A nanobody against an Azospirillum carrier domain

The target was a carrier domain-containing protein from an unclassified Azospirillum, possibly just one domain of the whole. Its site was a largely helical surface with adjoining loops, mixing hydrophobic and acidic side chains.

Target sequence: MIVTQLVATVLKVEPSSVTSETSMKTTPEWDSLRHMELILAIEDRFGLILDGDEIACMTTVGSIHDVLRLKGVMQ

Starting nanobody: QVQLQESGGGLVQAGGSLRLSCAASGTLSDMRFLGWYRQAPGKERELVAGILNPDIIAYADSVKSRFTISRDNAKNTVYLQMNSLKPEDTAVYYCAARIRTIRGGFYWGQGTQVTVSS

Structure prediction before any mutation:
């Protein structure tokens, strides 16, 4: 939901095309520059500063949710 | 509050080089993000190079290997070295920053014009 909307906005893709399996590996729009922009959007929306290890793991919508849950900002 | 001021723009022939500078009034190590955007006539502003502090750097594919972003924390200055310039690089270039400790928007410079003639 919120993560899906952020991903769709940053990547400039249709929200309906974004699923928990959407990944950097399979999504041409999700390159390293867009990844940087996505991290900024997530940090801004949730009031976080993510470290390099967390960022390296956040390569799918599912893993983004997992990191956010671990940091206590999502159910 | 952070103030950013760009310099180093100008007219250059294709194949040439320019170095853009961005002087910041705040301490650069306090910034979460430092970046260079550009906006060509009739186009949306786009990020071309960015640093997520401390060490994550990324570039747009269109400028990769030709542009280098760097910073000098002692001088509170961010640089964009632009080599092998093409007419397609013609744009207003903006410096941008986000503060590490405050949720919110970006701080922007006023922009500097870069024009690459063929």
């Amino acid at each position: 939901m919120i993560v899906t909307q952020l991903v769709a906005t940053v990547l400039k893709v249709e929200p309906s095309s974004v699923t928990s399996e959407t990944s950097m590996k399979t999504t041409p729009e999700w390159d390293s520059l867009r990844h940087m922009e996505l991290i900024l959007a997530i940090e801004d929306r949730f009031g976080l500063i993510l470290d390099g290890d967390e960022i390296a793991c956040m390569t799918t919508v599912g893993s983004i949710h997992d990191v956010l849950r671990l940091k206590g900002v999502m159910q | 509050q952070v103030q950013l001021q760009e310099s180093g723009g100008g007219l250059v022939q294709a194949g040439g080089s320019l170095r853009l500078s961005c002087a910041a009034s705040g301490t650069l190590s306090d910034m979460r993000f430092l970046g260079w955007y550009r906006q060509a006539p009739g186009k949306e502003r786009e990020l071309v190079a960015g640093i997520l502090n401390p060490d994550i750097i990324a570039y747009a594919d269109s400028v990769k290997s030709r542009f280098t972003i760097s910073r000098d924390n002692a001088k509170n200055t961010v640089y964009l070295q632009m080599n092998s310039l093409k007419p397609e690089d013609t744009a207003v270039y903006y410096c941008a920053a986000r503060i590490r400790t405050i949720r919110g928007g970006f701080y922007w410079g006023q922009g500097t014009q870069v024009t690459v003639s063929s």

Residues are numbered sequentially along each chain, not by an antibody scheme. Nothing was measured at the bench: every structure and outcome here came from computer prediction. Each mutant was built on the best design so far, called the template, and compared with it. Mutated residues always belong to the nanobody, and the residues they touch belong to the target.

The first mutant changed Leu52 to Val in CDR2 and Arg103 to Ser in CDR3. Leu52 had rested on the target's Met36, Ile39 and Leu40, while Arg103 grazed Asp44 and Arg45. The mutant scored below the template. Valine no longer reached Ile39, serine found no steady partner, and the nanobody's Arg98 stopped packing against Asp44. Both side chains may simply have been too short.

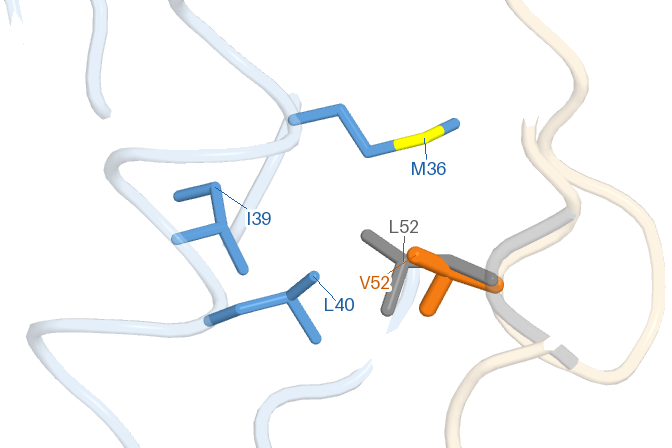
Leu52 to Val beside the target's Met36, Ile39 and Leu40, with the old side chain gray, the new one orange and target residues blue. The close-ups each come from a single predicted structure, whose polar contacts are dashed; the text goes by what most predictions agree on, which may be fewer bonds.

Next came Phe33 to Tyr in CDR1, Ile51 to Val in CDR2 and Arg100 to Gln in CDR3. Phe33 had lain against Met36 and Leu40, Ile51 had brushed Met36, and Arg100 had leaned on Ile49. The modelled interaction got weaker. Tyrosine and valine kept the old contacts, but glutamine let go of Ile49. That loss, or a hydroxyl beside a hydrophobic patch, could have been responsible.

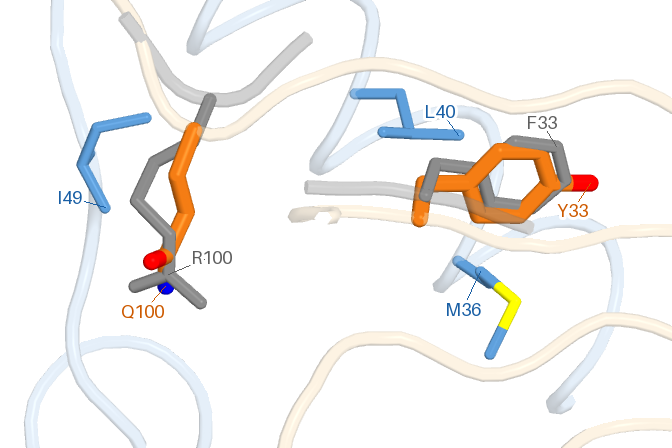
Phe33 to Tyr and Arg100 to Gln, with the target's Met36, Leu40 and Ile49.

Ile51 to Lys was then paired with Ala58 to Tyr, also in CDR2, where alanine sat against Ser32, Leu33 and Met36. The pair was predicted to weaken binding. The nanobody shifted, leaving tyrosine on Met36 alone and lysine without steady contact. Its framework residue Glu44 lost a salt bridge to the target's Lys12, and its Leu47 came off Glu37. The ring probably needed more room than alanine had occupied.

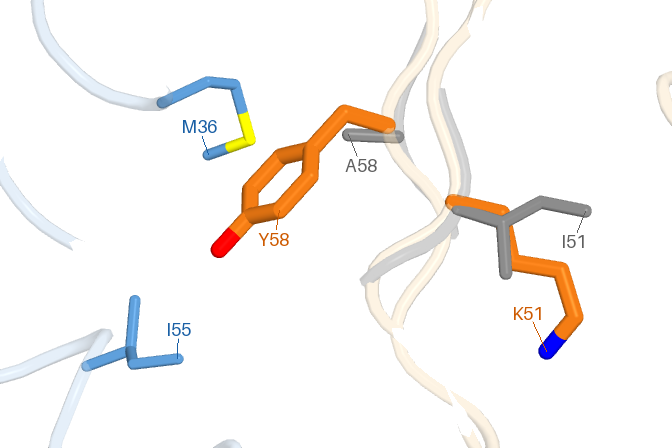
Ala58 to Tyr and Ile51 to Lys near the target's Met36 and Ile55, with the old binder laid onto the new pose.

Phe33 to Tyr returned alongside Gly50 to Tyr, at a CDR2 position that only skimmed Met36. This mutant scored far below the template, and the model could not place it on the target with confidence. Since Tyr33 had docked before, crowding at position 50 was the likelier cause.

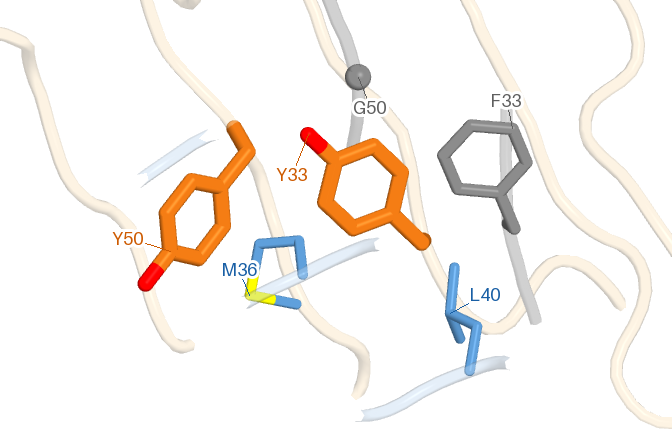
Phe33 to Tyr and Gly50 to Tyr, with the target's Met36 and Leu40.

The following mutant combined Ile56 to Phe in CDR2 with Thr101 to Val in CDR3. Ile56 had lightly touched Met36 and Ile55, and Thr101 had no lasting contact. The modelled interaction got stronger, and this became the template. Phenylalanine settled against Ser32, His35 and Met36, valine grazed Ile49, and the nanobody's Arg103 gained Gly47. Meanwhile its Glu44 salt bridge disappeared and its Ala58 left Met36. The broad ring plausibly covered helix surface that isoleucine had missed, although valine may have contributed.

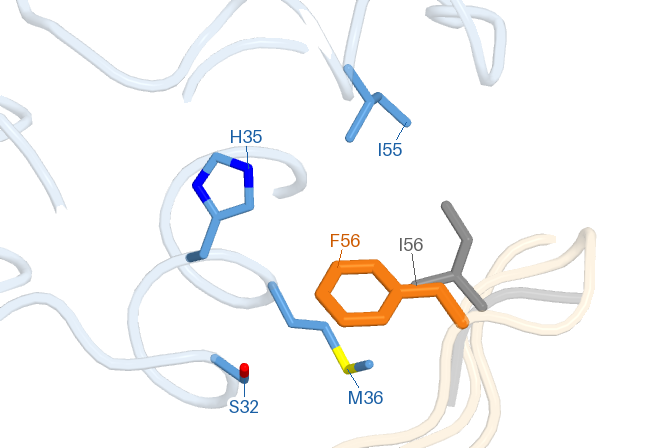
Ile56 to Phe, with the target's Ser32, His35, Met36 and Ile55.

From there, Phe56 to Tyr was tried with Ala58 to Pro, altering the ring on Ser32, His35 and Met36 and the alanine on Ser32 and Leu33. Predicted binding weakened sharply. Tyrosine lay on His35 and Ile55, away from Ser32 and Met36, and proline traded Leu33 for Met36. The hydroxyl may have displaced the ring, or proline may have distorted the backbone.

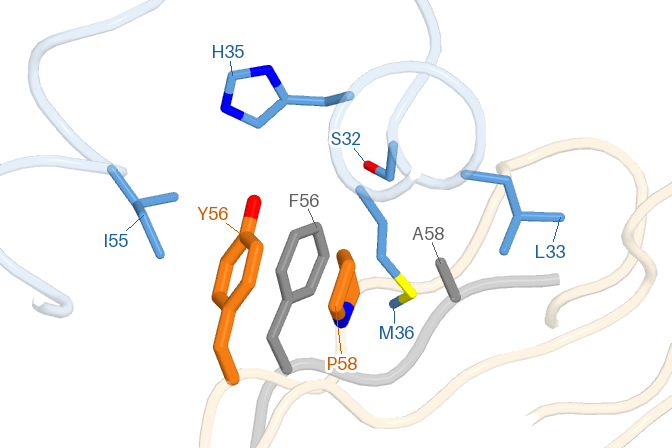
Phe56 to Tyr and Ala58 to Pro, with the target's Ser32, Leu33, His35, Met36 and Ile55.

Arg32 to His in CDR1 came with Arg103 to Asn. Arg32 had formed a salt bridge with Glu43, packed against Ile49 and hydrogen-bonded to the Leu50 backbone. Arg103 had bonded to the backbone of Asp44 and Arg45 and rested on Asp44 and Gly47. The mutant scored about level with the template, which was kept. Histidine hydrogen-bonded to Glu43 and retained Ile49, while asparagine merely brushed Gly47. The nanobody's Arg98 lost its polar contacts, but new CDR2 packing on Ile55 and Met36 may have compensated.

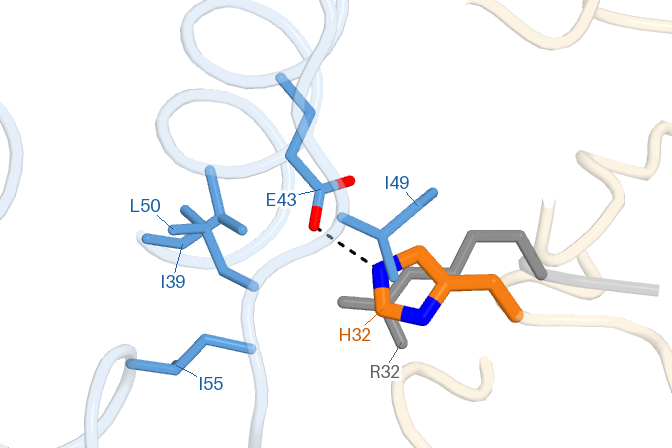
Arg32 to His, with the target's Ile39, Glu43, Ile49, Leu50 and Ile55.

Another mutant reworked CDR3 with Arg98 to Lys, Ile102 to Pro and Gly105 to Pro. Arg98 had bonded to the Leu40 backbone and formed a salt bridge with Asp44, Ile102 had rested on Gly47, and Gly105 had no steady partner. The combination was predicted to strengthen binding and became the template. Pro102 reached both Gly47 and Ile49, whereas lysine only grazed Leu40 and Pro105 stayed clear of the target. The prolines may have steadied the loop, but no single mutation could be credited.

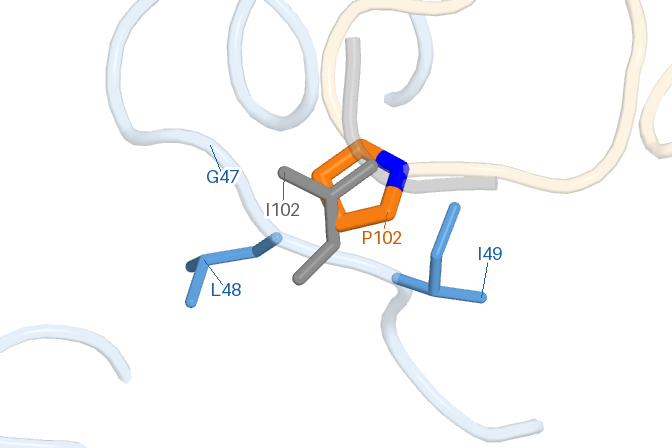
Ile102 to Pro, with the target's Gly47, Leu48 and Ile49.

Then Val101 to Ile and Pro102 to Ile altered a residue skimming Ile49 and its neighbor on Gly47 and Ile49. The modelled interaction was essentially unchanged, so the template stayed. Ile101 still just reached Ile49, and Ile102 kept only Gly47. This suggested that Pro102 alone had not accounted for the earlier gain.

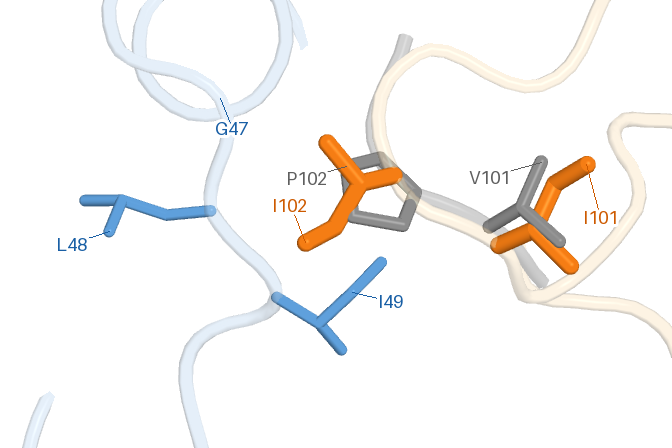
Pro102 to Ile and Val101 to Ile, with the target's Gly47, Leu48 and Ile49.

Val101 to Trp was combined with Arg103 to Lys, replacing the light touch on Ile49 and the arginine bonded to the backbone of Asp44 and Arg45. The result scored below the template. Tryptophan found no stable contact, and lysine packed on Asp44 without those hydrogen bonds. Arginine's branched tip can donate to neighboring carbonyls together, so positive charge alone was perhaps insufficient.

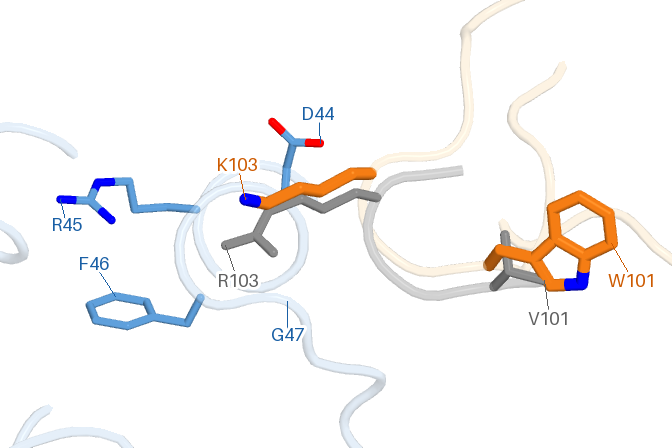
Arg103 to Lys and Val101 to Trp, with the target's Asp44, Arg45, Phe46 and Gly47.

With Phe56 to Thr and Pro102 to Met, the mutations fell on a ring now covering His35, Met36 and Ile55, and on the proline against Gly47 and Ile49. The modelled interaction got much weaker. Threonine scarcely reached Met36, and methionine held only Gly47. Isoleucine at 102 had given up Ile49 without evident cost, which pointed toward the missing ring.

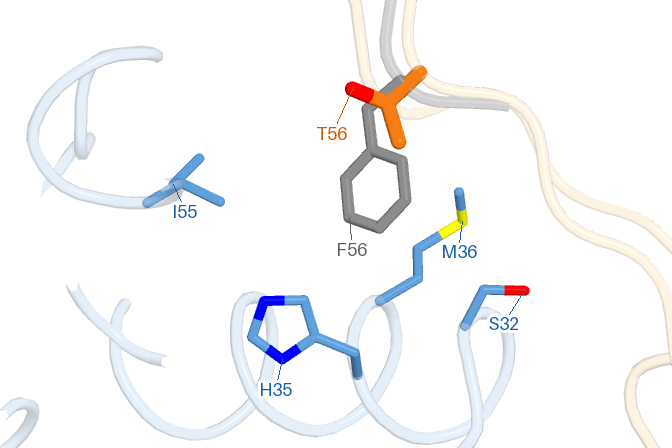
Phe56 to Thr, with the target's Ser32, His35, Met36 and Ile55.

Arg32 to Tyr was tested with Arg103 to Asn, again replacing the arginines that held Glu43, Ile49 and Leu50 on one side and Asp44, Arg45 and Gly47 on the other. This mutant fell far below the template. Tyrosine hydrogen-bonded to Glu43 but lost Ile49 and Leu50, and asparagine made only glancing contacts. The nanobody's Leu52 also left Leu40, and its Pro102 left Gly47. Tyrosine probably fitted less well than histidine, though the template had changed between those mutants.

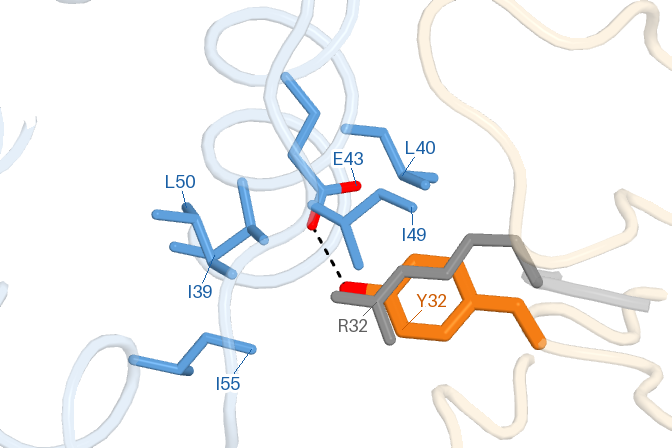
Arg32 to Tyr, with the target's Ile39, Leu40, Glu43, Ile49, Leu50 and Ile55.

Arg32 to Lys then accompanied Phe56 to Pro, changing the Glu43 salt bridge partner and the ring over His35, Met36 and Ile55. These mutations were predicted to weaken binding greatly. Lysine preserved the salt bridge and the Leu50 hydrogen bond but not the Ile49 packing, and proline hardly met Met36. A new salt bridge from the nanobody's Lys98 to Asp44 apparently could not offset the uncovered helix.

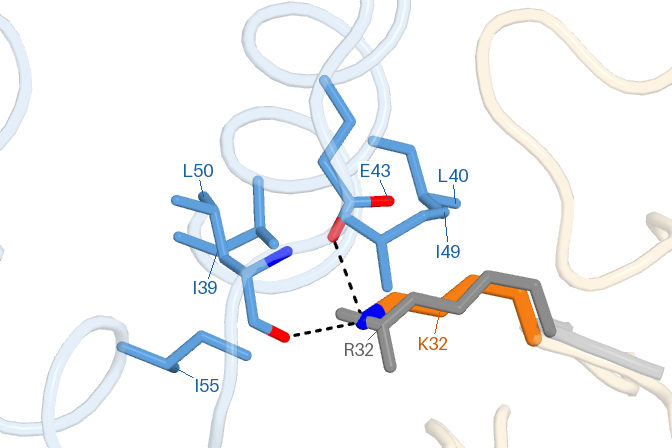
Arg32 to Lys, with the target's Ile39, Leu40, Glu43, Ile49, Leu50 and Ile55.

Arg32 to Lys was also paired with Pro102 to Val, both at positions that had rested on Ile49. The mutant scored below the template, though less steeply than the previous one. Valine kept both Gly47 and Ile49, while lysine again retained the polar contacts and lost Ile49. Arginine's flat tip may have packed better there, or valine may have loosened the loop. The milder drop again suggested that Phe56 mattered.

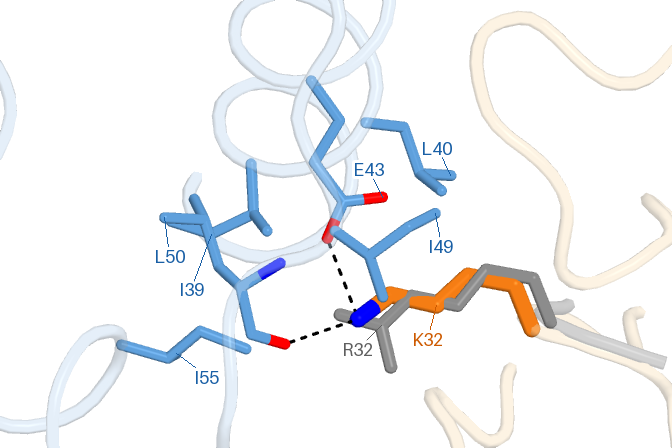
Arg32 to Lys in the mutant carrying Pro102 to Val, with the target's Ile39, Leu40, Glu43, Ile49, Leu50 and Ile55.

A further mutant made Phe33 to Trp, Gly50 to Leu and, in CDR2, Tyr59 to Ser. Phe33 had covered Met36 and Leu40, with Gly50 grazing Met36 and Tyr59 grazing Leu33. Predicted binding weakened. Tryptophan added Glu37, leucine pressed on Met36, and serine still brushed Leu33. Although the nanobody's Lys98 gained contacts, its Leu52 lost Leu40, its Phe56 slid from His35 toward Gly52, and its Arg103 left Gly47. The added bulk may have unsettled its neighbors.

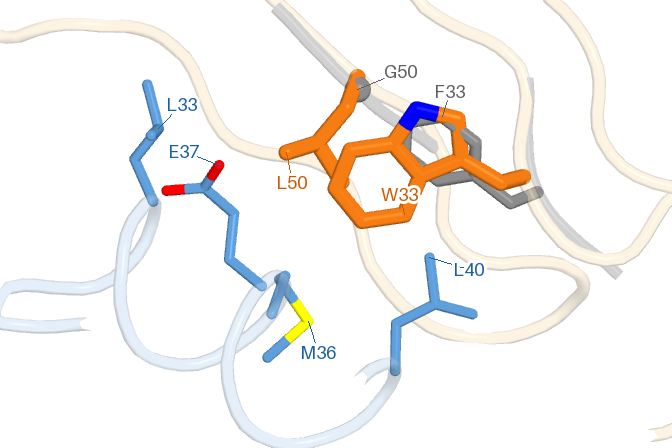
Phe33 to Trp and Gly50 to Leu, with the target's Leu33, Met36, Glu37 and Leu40.

Pro54 to Gly in CDR2 was joined with Arg100 to Asn. Pro54 had no steady contact, and Arg100 by now only skimmed Ile49. The mutant scored above the template and replaced it. Neither position changed its contacts, although the nanobody's Ala58 regained Met36. Glycine might have let CDR2 relax, but the contacts offered little explanation.

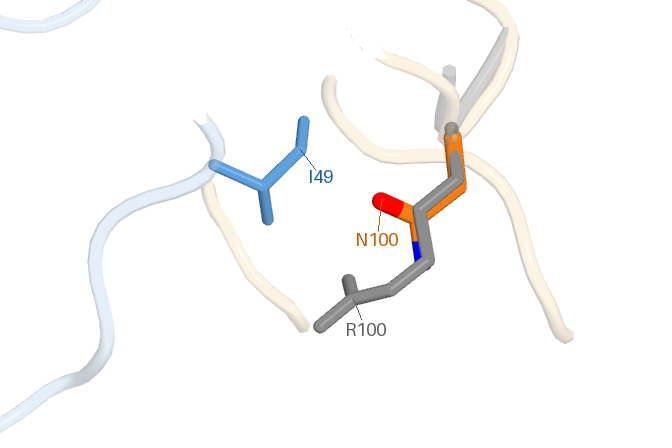
Arg100 to Asn, with the target's Ile49.

That mutant was the best design overall, scoring far above the starting nanobody with a confidently predicted interface. It carried Pro54 to Gly, Ile56 to Phe, Arg98 to Lys, Arg100 to Asn, Thr101 to Val, Ile102 to Pro and Gly105 to Pro.

Final nanobody: QVQLQESGGGLVQAGGSLRLSCAASGTLSDMRFLGWYRQAPGKERELVAGILNGDFIAYADSVKSRFTISRDNAKNTVYLQMNSLKPEDTAVYYCAAKINVPRGPFYWGQGTQVTVSS

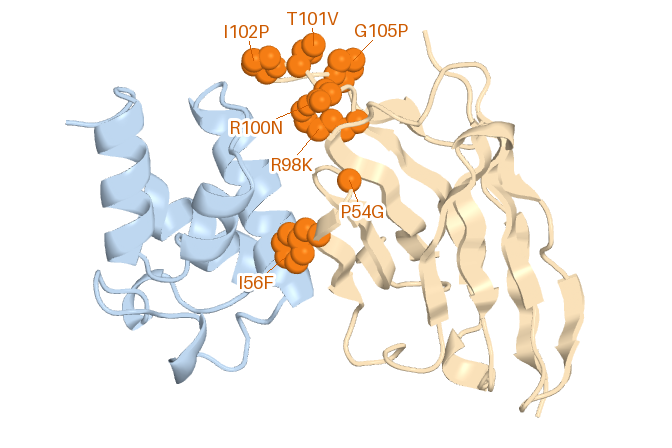
The whole final complex, with the target pale blue, the binder pale orange and side chains that differ from the start as orange spheres.

The predictions favored hydrophobic cover for the helix around the target's Met36, though every mutation came in company and individual roles remained inferences. The nanobody's Phe33 and Leu52 covered Met36 and Leu40, with Leu52 also reaching Ile39. Its Phe56 spanned Ser32, His35, Met36 and Ile55, its small Ala58 fitted against Ser32, Leu33 and Met36, and its Leu47 rested on Leu33 and Glu37.

Toward the adjoining loop, the predictions favored arginine at nanobody position 32 for Glu43, Ile49 and the Leu50 backbone, and at 103 for the backbone of Asp44 and Arg45, although histidine with asparagine had once scored level. Proline or isoleucine at 102 suited the surface around Gly47. The models argued against bulk at nanobody positions 50 and 58, giving up phenylalanine at 56, shortening Leu52, and assuming that lysine could stand in for arginine at 32 or 103.